# Designing an antibody Fv against a DUF4258 domain-containing protein

The surface covered by the binder combines three kinds of chemistry. One target helix offers the basic residues Arg10 and Arg14, with Gln18 further along. A second helix presents Leu45, His46, Phe49 and Trp50, a mostly greasy and aromatic patch. Beside them lie strand residues, including Thr52, Gly71 and Gly72, where the target's backbone is open to hydrogen bonds.

The target is a bacterial DUF4258 domain-containing protein, and the binder is an antibody Fv with a heavy chain (HC) and a light chain (LC). All structures and outcomes here are computed by a prediction model that judges the interface; nothing is measured in a laboratory. Residues are numbered sequentially along each chain shown, not by an antibody scheme.

Target: MPILSLKSARSKIREILQGGHSTVFPTVHCKERMIERNVQMDDLLHLLFWGTVEHGQELDDKAQNIFRVTGGDIEGEPLIVVVQIVIEDNRLNCISVF

Starting design: VH: QVQLQESGPGLVKPSETLSLTCAVSGYSVSSIPYLGWIRQPPGKGLEWIGSILLRGYTYYNPSLKSRVTISVDTSKNQFSLKLSSVTAADTAVYYCAGADYGSSGLANWGQGTLVTVSS VL: QSVLTQPPSVSAAPGQKVTISCSGSSSNIGGYYVSWYQQLPGTAPKRLIYDNSDRASGIPDRFSGSKSGTSATLGITGLQTGDEADYYCGTIGSGDTWVFGGGTKLEIK

Predicted structure:
Amino acid sequence: MPILSLKSARSKIREILQGGHSTVFPTVHCKERMIERNVQMDDLLHLLFWGTVEHGQELDDKAQNIFRVTGGDIEGEPLIVVVQIVIEDNRLNCISVF
Amino acid sequence: QVQLQESGPGLVKPSETLSLTCAVSGYSVSSIPYLGWIRQPPGKGLEWIGSILLRGYTYYNPSLKSRVTISVDTSKNQFSLKLSSVTAADTAVYYCAGADYGSSGLANWGQGTLVTVSS
Amino acid sequence: QSVLTQPPSVSAAPGQKVTISCSGSSSNIGGYYVSWYQQLPGTAPKRLIYDNSDRASGIPDRFSGSKSGTSATLGITGLQTGDEADYYCGTIGSGDTWVFGGGTKLEIK
């Protein structure tokens, strides 16, 4: 499984997003966090497309292609998503929002 | 390389609908992640009109939203603008522009086409 | 009124340097990548800088970009008469609205 650079991750996220909401998979935990923050799927699409891609903070995040994407929701309020890029499945696993 | 070319009437009468087409070549219009229309009144700055994101999410400048329609024709590989109920204030050079996947901002721009709104 | 604020004009002599500022907010520049565009007289805009500081293909290294907080800066060194143009910053804003600065006219004296 290739380890993505920040620039490659950003490009891959945008390529996967061409499938729209059907390529974005929030975990159960992420869905709970989205409810708490009043974050909708359109807010995730906005953030994932426009946001700044940063390395994840855990020791093994690089090996799993887990990144933080920082920016805001559609309303302009700050938002961060922790996302795993699953290249072979052409999908984005959203692990949490902050 | 993605190439963009605007076309349409250069003169439109007040109260009518301005219609422009952006021909896309070198890439499928449905595969470009973000395509937008921008205008520039003579001697003034750039004003974003509206865009299509990904598979057809459309967004419009709130000041123009009631009068703007943007659409894609995948069979002709074209991206279109309609602006209804035009006035002299809509006289401008109109540009289409598009993003790519690997970099921010509007990587590709058409040459622009002047549209004059006059009786 | 532009969402992003730029000085209306700047001027300098050939060979000198200038900076052009672009001031926004946490909902645009503060959260997102900034890009810069050059518009030579009578021509379409051309992207100079993307991802805050990366030069577009073919852009000489005397053009530079940076971002700090809610502000971005375009730097141009070794000014040439061919640099006389309008310069715009741009980024995404709230509601998936694209925003440009008001533009800065660079005059070479």

In the starting model, HC Leu53 and Leu54 lie against the greasy patch, HC Tyr101 reaches the Arg14 helix, and LC Tyr32 spans His46, Trp50 and the glycine strand. LC Asp51 forms salt bridges with target Lys7 and Arg10. This design is the first template. Each step tests one replacement on the current template.

## Step 1: LC p.Ser27Asn

The replacement LC p.Ser27Asn, in CDR-L1, is predicted to be neutral, so the template stays as it is. Ser27 sits at the rim, only just reaching target Gly76, and Asn27 does the same. Exchanging one small polar side chain for another probably matters little where there is so little contact.

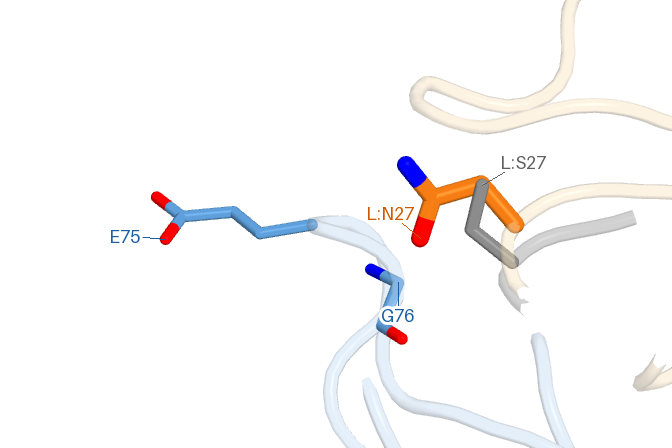
LC p.Ser27Asn near target Glu75 and Gly76, with the old side chain in gray, the new one in orange and the target's residues in blue. Each close-up shows one of several predicted models, with close polar atoms joined by dashes; the description keeps to bonds found in a majority of the models.

## Step 2: HC p.Leu53Phe

With HC p.Leu53Phe, in CDR-H2, the design is a better predicted binder, and Phe53 enters the template. Leu53 touches only target Phe49, whereas Phe53 lies against Leu45, His46, Phe49 and Trp50. A flat aromatic ring plausibly suits this greasy, aromatic patch better. The neighboring HC Leu54 gives up contacts with Leu17, Gln18 and Phe49, while HC Tyr101 picks up Leu17 and Phe49.

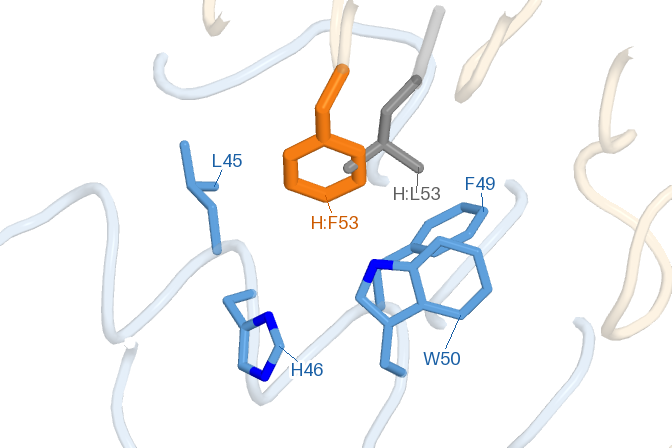
HC p.Leu53Phe with target Leu45, His46, Phe49 and Trp50.

## Step 3: LC p.Ile92Arg

LC p.Ile92Arg, in CDR-L3, is disfavored by the calculation, and the template keeps Ile92. That isoleucine rests against target His46 and Trp50. Arg92 still touches Trp50 and hydrogen-bonds to His46, but HC Phe53 loses Trp50 and LC Tyr32 loses its hydrogen bond to His46. A likely reason is that a long, charged side chain suits this largely nonpolar spot less well than a compact greasy one.

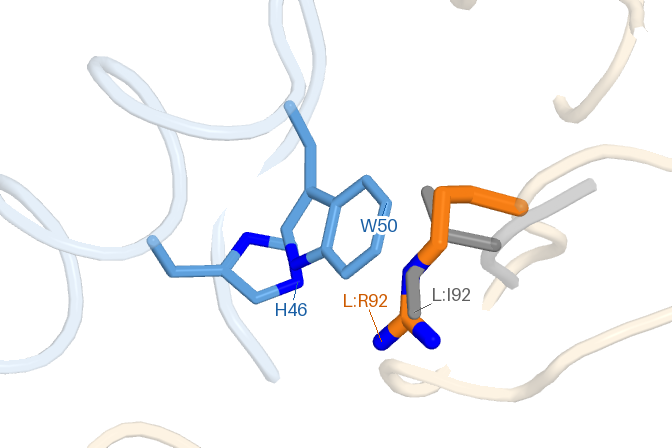
LC p.Ile92Arg with target His46 and Trp50.

## Step 4: HC p.Gly105Val

For HC p.Gly105Val, in CDR-H3, the predicted effect is strongly negative, and Gly105 stays in the template. Gly105 comes close to target Trp50 without making much contact, and Val105 has no lasting contact at all. The larger change is next door: HC Tyr101 no longer rests on Arg14, Leu17 or Phe49. The added bulk may disturb the loop that holds Tyr101 in place.

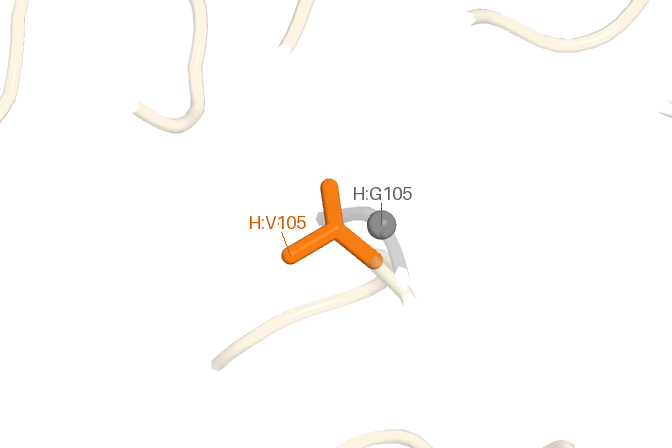
HC p.Gly105Val, with no target residue close enough to be drawn.

## Step 5: HC p.Ser104Glu

HC p.Ser104Glu, also in CDR-H3, is a much poorer predicted binder, so the template is unchanged. Ser104 lies near target Arg14 with little direct contact. Glu104 instead lies against Trp50, and the salt bridge between LC Asp51 and Arg14 disappears, although HC Ser103 gains a backbone hydrogen bond to Arg14. A larger, charged side chain probably fits poorly in this tight spot.

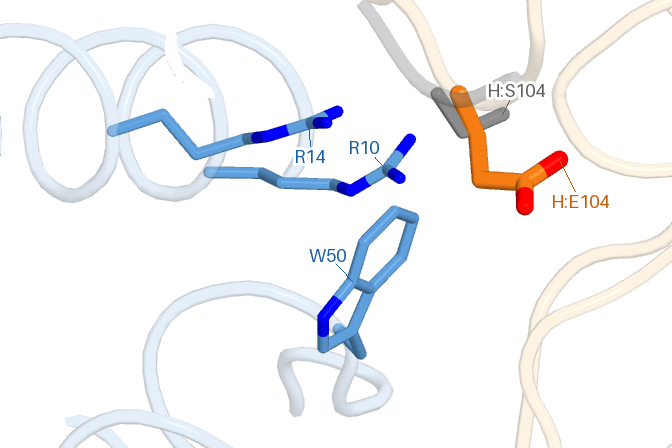
HC p.Ser104Glu with target Arg10, Arg14 and Trp50.

## Step 6: HC p.Gly102Phe

A predicted loss follows from HC p.Gly102Phe, and the template retains Gly102. The glycine lies near target Ser11 and Arg14, and Phe102 makes only slight contact with Arg14 and Gln18. For all its size, the new ring finds no substantial partner, perhaps because the residues within reach are polar or charged.

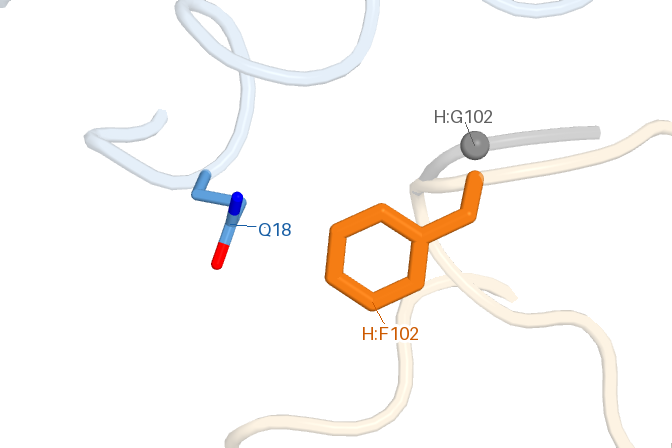
HC p.Gly102Phe with target Gln18.

## Step 7: LC p.Tyr32Thr

LC p.Tyr32Thr, in CDR-L1, is less likely to bind, by the model, and Tyr32 remains in the template. Tyr32 rests on target His46, Trp50, Gly51 and Gly71, and its side chain hydrogen-bonds to His46 and to the backbone of Gly72. Thr32 only brushes Trp50 and Thr52. The shorter side chain probably cannot replace the reach and aromatic surface of tyrosine.

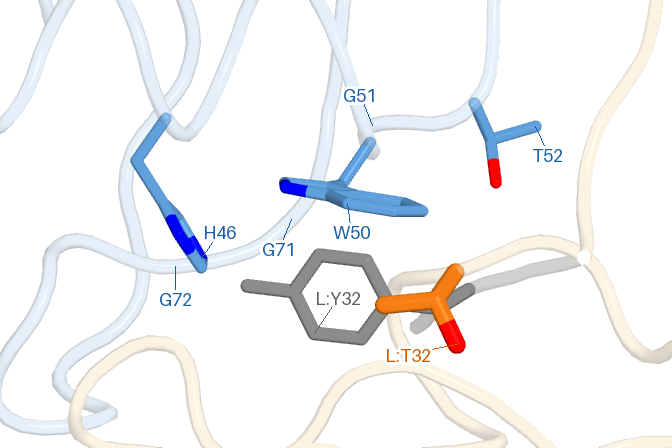
LC p.Tyr32Thr with target His46, Trp50, Gly51, Thr52, Gly71 and Gly72.

## Step 8: LC p.Asp51Thr

The calculation disfavors LC p.Asp51Thr, in CDR-L2, and the template keeps Asp51. In the template this aspartate forms salt bridges with target Arg10 and Arg14. Thr51 still touches Arg10 but carries no charge, so both salt bridges go. Losing negative charge beside two arginines is a plausible cause. New hydrogen bonds elsewhere, such as HC Tyr59 to Asp42, do not make up for it.

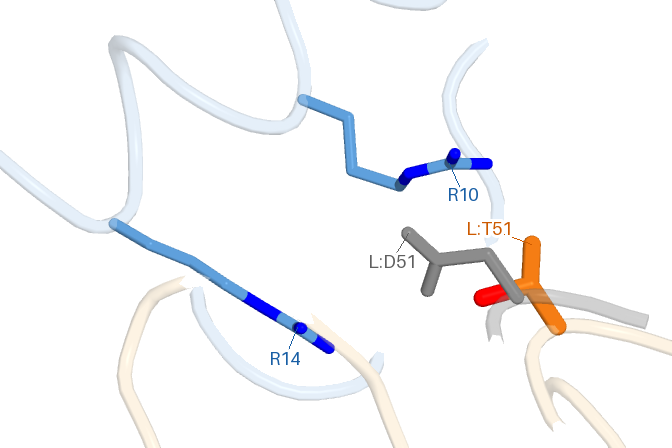
LC p.Asp51Thr with target Arg10 and Arg14.

## Step 9: LC p.Tyr32Phe

LC p.Tyr32Phe returns to the CDR-L1 tyrosine and removes only its hydroxyl, yet the predicted loss is large; Tyr32 stays. Phe32 still lies against target His46, Trp50, Gly51, Gly71 and Gly72, but the hydrogen bonds to His46 and to the Gly72 backbone are gone. The ring alone therefore seems insufficient here. The contacts do not explain why Phe32 fares worse than Thr32, which keeps far less.

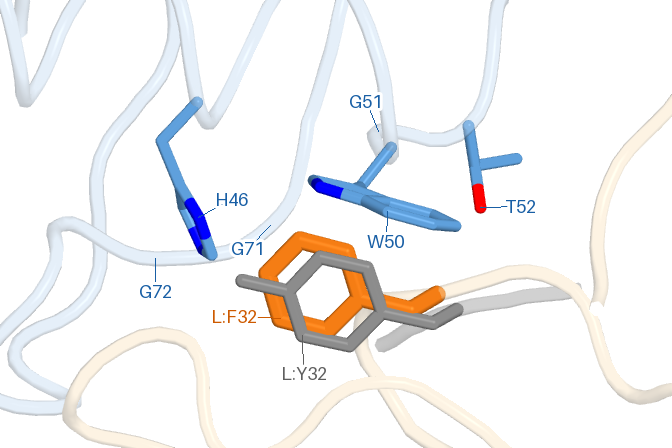
LC p.Tyr32Phe with target His46, Trp50, Gly51, Thr52, Gly71 and Gly72.

## Step 10: HC p.Gly56Glu

HC p.Gly56Glu, in CDR-H2, is favored by the calculation, and Glu56 joins Phe53 in the template. Gly56 has no steady target contact, while Glu56 hydrogen-bonds to target His21. A polar, acidic side chain is a reasonable partner for histidine. Other contacts shift too: HC Tyr59 gains Asp42 and His46, while HC Phe53 loses Trp50 and LC Tyr32 loses its hydrogen bond to His46.

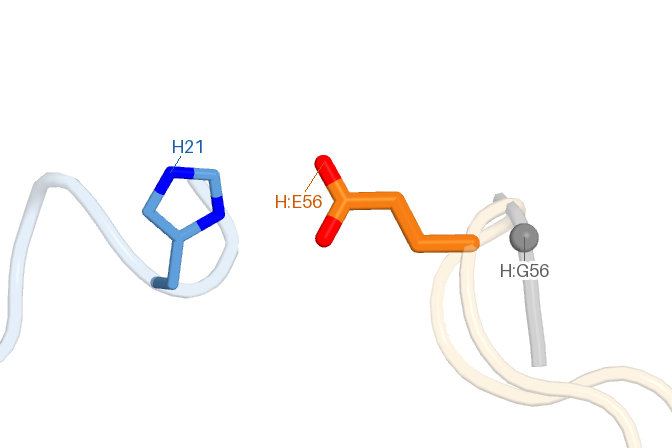
HC p.Gly56Glu with target His21.

## Step 11: LC p.Tyr32Gly

LC p.Tyr32Gly is a far poorer predicted binder, and the template keeps its tyrosine. In this template, Tyr32 rests on target Trp50, Gly51 and Gly71 and hydrogen-bonds to the backbone of Gly72. Gly32 has no side chain to do either and is left with faint contact to Trp50 and Thr52. Some new contacts form elsewhere, including LC Asp96 against Asp43, but they do not offset the loss.

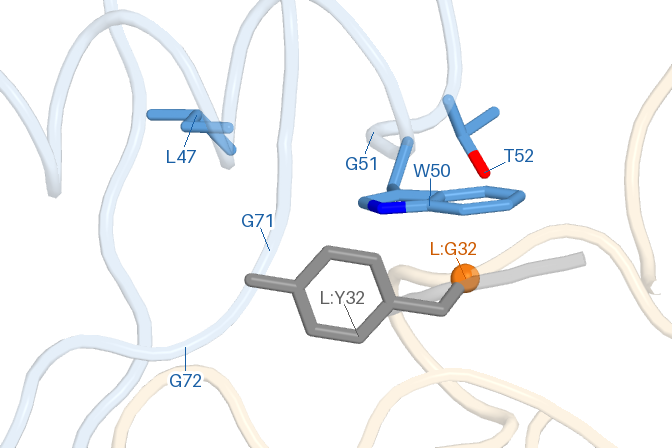
LC p.Tyr32Gly with target Leu47, Trp50, Gly51, Thr52, Gly71 and Gly72.

## Step 12: HC p.Ser104Gly

HC p.Ser104Gly leaves predicted binding essentially unchanged, so Ser104 stays. The serine makes only light contact with target Arg10, Arg14 and Trp50, and Gly104 keeps just a trace of Arg14. That fits with the serine side chain contributing little. LC Asp51 and Asp54 gain salt bridges to Arg14 and Arg10, yet no predicted gain follows, and the contacts do not show why.

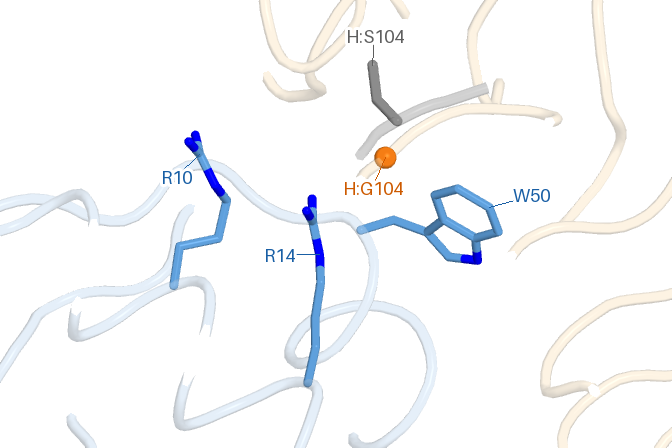
HC p.Ser104Gly with target Arg10, Arg14 and Trp50.

## Step 13: LC p.Ser27Tyr

No real change is predicted for LC p.Ser27Tyr, and the template keeps Ser27. The serine touches target Gly76. Tyr27 spreads over Ile74, Glu75 and Gly76 and hydrogen-bonds to the backbone of Glu75, while LC Gly31 loses a backbone hydrogen bond to Thr52. That loss may cancel the benefit, but the contacts do not settle the matter.

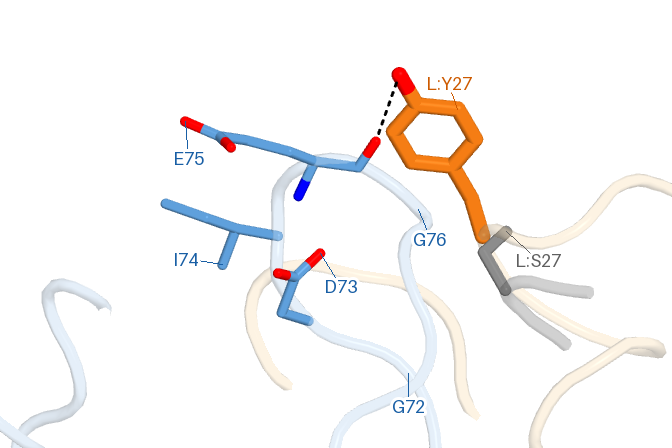
LC p.Ser27Tyr with target Gly72, Asp73, Ile74, Glu75 and Gly76.

## Step 14: LC p.Tyr32Asp

With LC p.Tyr32Asp, the design is much less likely to bind, by the model, and Tyr32 is retained. Asp32 stays near target Trp50, Gly51, Thr52, Gly71 and Gly72 but makes no firm contact with any of them. A small, charged side chain offers neither the aromatic surface nor the reach of tyrosine, which probably accounts for the loss.

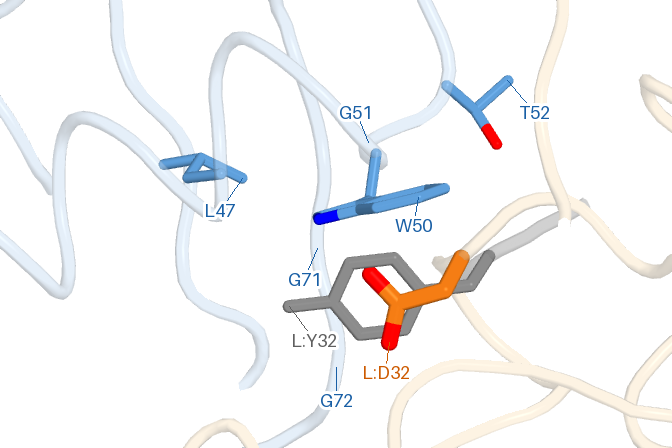
LC p.Tyr32Asp with target Leu47, Trp50, Gly51, Thr52, Gly71 and Gly72.

## Step 15: HC p.Phe53Asp

HC p.Phe53Asp brings a large predicted loss, and Phe53 stays in the template. The phenylalanine lies against target Leu45, His46 and Phe49. With Asp53 the model does not settle on a trustworthy placement of the binder, so there are no new contacts to interpret. Putting a charged group where a greasy ring was buried against Leu45 and Phe49 is a likely cause.

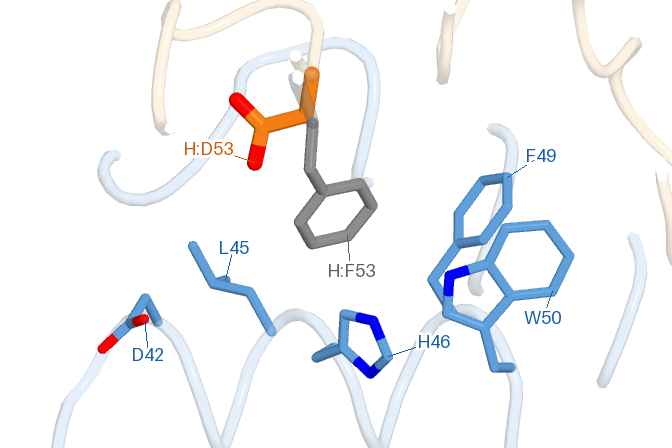
HC p.Phe53Asp laid onto the earlier design's pose, with target Asp42, Leu45, His46, Phe49 and Trp50.

## Step 16: LC p.Asp96His

LC p.Asp96His, in CDR-L3, is a predicted gain, and His96 enters the template. Asp96 hydrogen-bonds to target His46 but sits close to Asp42 and Asp43, which carry the same negative charge. His96 keeps the His46 hydrogen bond, adds one to Asp43 and rests on Asp42 and His46. Relief of the charge repulsion probably helps. LC Tyr32 also regains contact with His46.

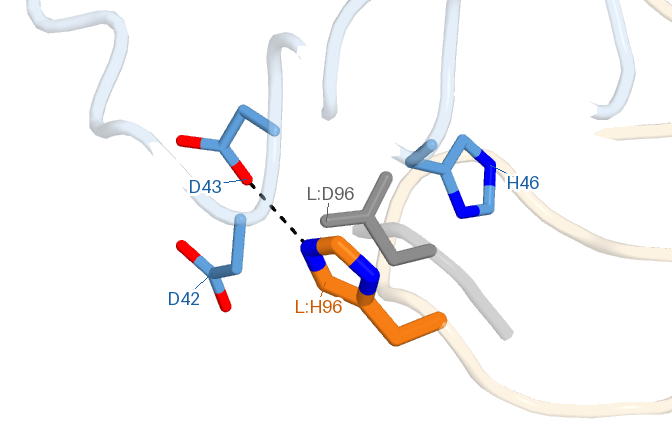
LC p.Asp96His with target Asp42, Asp43 and His46.

## The resulting design

The last template is the best design overall, and by the model a far better predicted binder than the starting one. It carries HC p.Leu53Phe, HC p.Gly56Glu and LC p.Asp96His.

Final design: VH: QVQLQESGPGLVKPSETLSLTCAVSGYSVSSIPYLGWIRQPPGKGLEWIGSIFLREYTYYNPSLKSRVTISVDTSKNQFSLKLSSVTAADTAVYYCAGADYGSSGLANWGQGTLVTVSS VL: QSVLTQPPSVSAAPGQKVTISCSGSSSNIGGYYVSWYQQLPGTAPKRLIYDNSDRASGIPDRFSGSKSGTSATLGITGLQTGDEADYYCGTIGSGHTWVFGGGTKLEIK

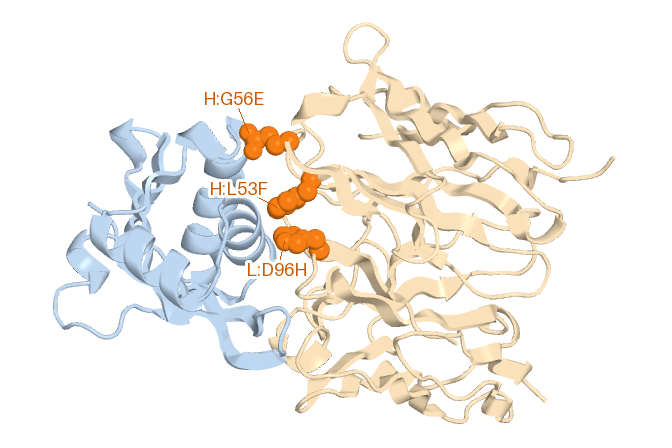
The whole final complex, with the target in pale blue, the binder in pale orange and the side chains that differ from the start as orange spheres.

## What this target wants from a binder

The predictions favor an aromatic side chain at HC 53, against target Leu45, His46 and Phe49: phenylalanine improves on leucine, and aspartate fails badly. At HC 56, glutamate is favored over glycine, probably through His21.

LC 32 is the most demanding position tested. Threonine, phenylalanine, glycine and aspartate all lose ground, so the predictions favor a full tyrosine, with both ring and hydroxyl. Nearby, LC 92 favors greasy isoleucine over arginine.

Charge should match its surroundings. An acidic residue at LC 51 suits Arg10 and Arg14, whereas at LC 96, beside Asp42 and Asp43, histidine is favored over aspartate.

In CDR-H3, the predictions advise against phenylalanine at HC 102, valine at HC 105 and glutamate at HC 104, though glycine is tolerated at HC 104. LC 27 accepts serine, asparagine or tyrosine with no predicted benefit, a reminder that extra contacts at the rim need not improve a design. HC Tyr101 and LC Trp98 also touch the target in the final model, but neither is varied here, so their importance remains open.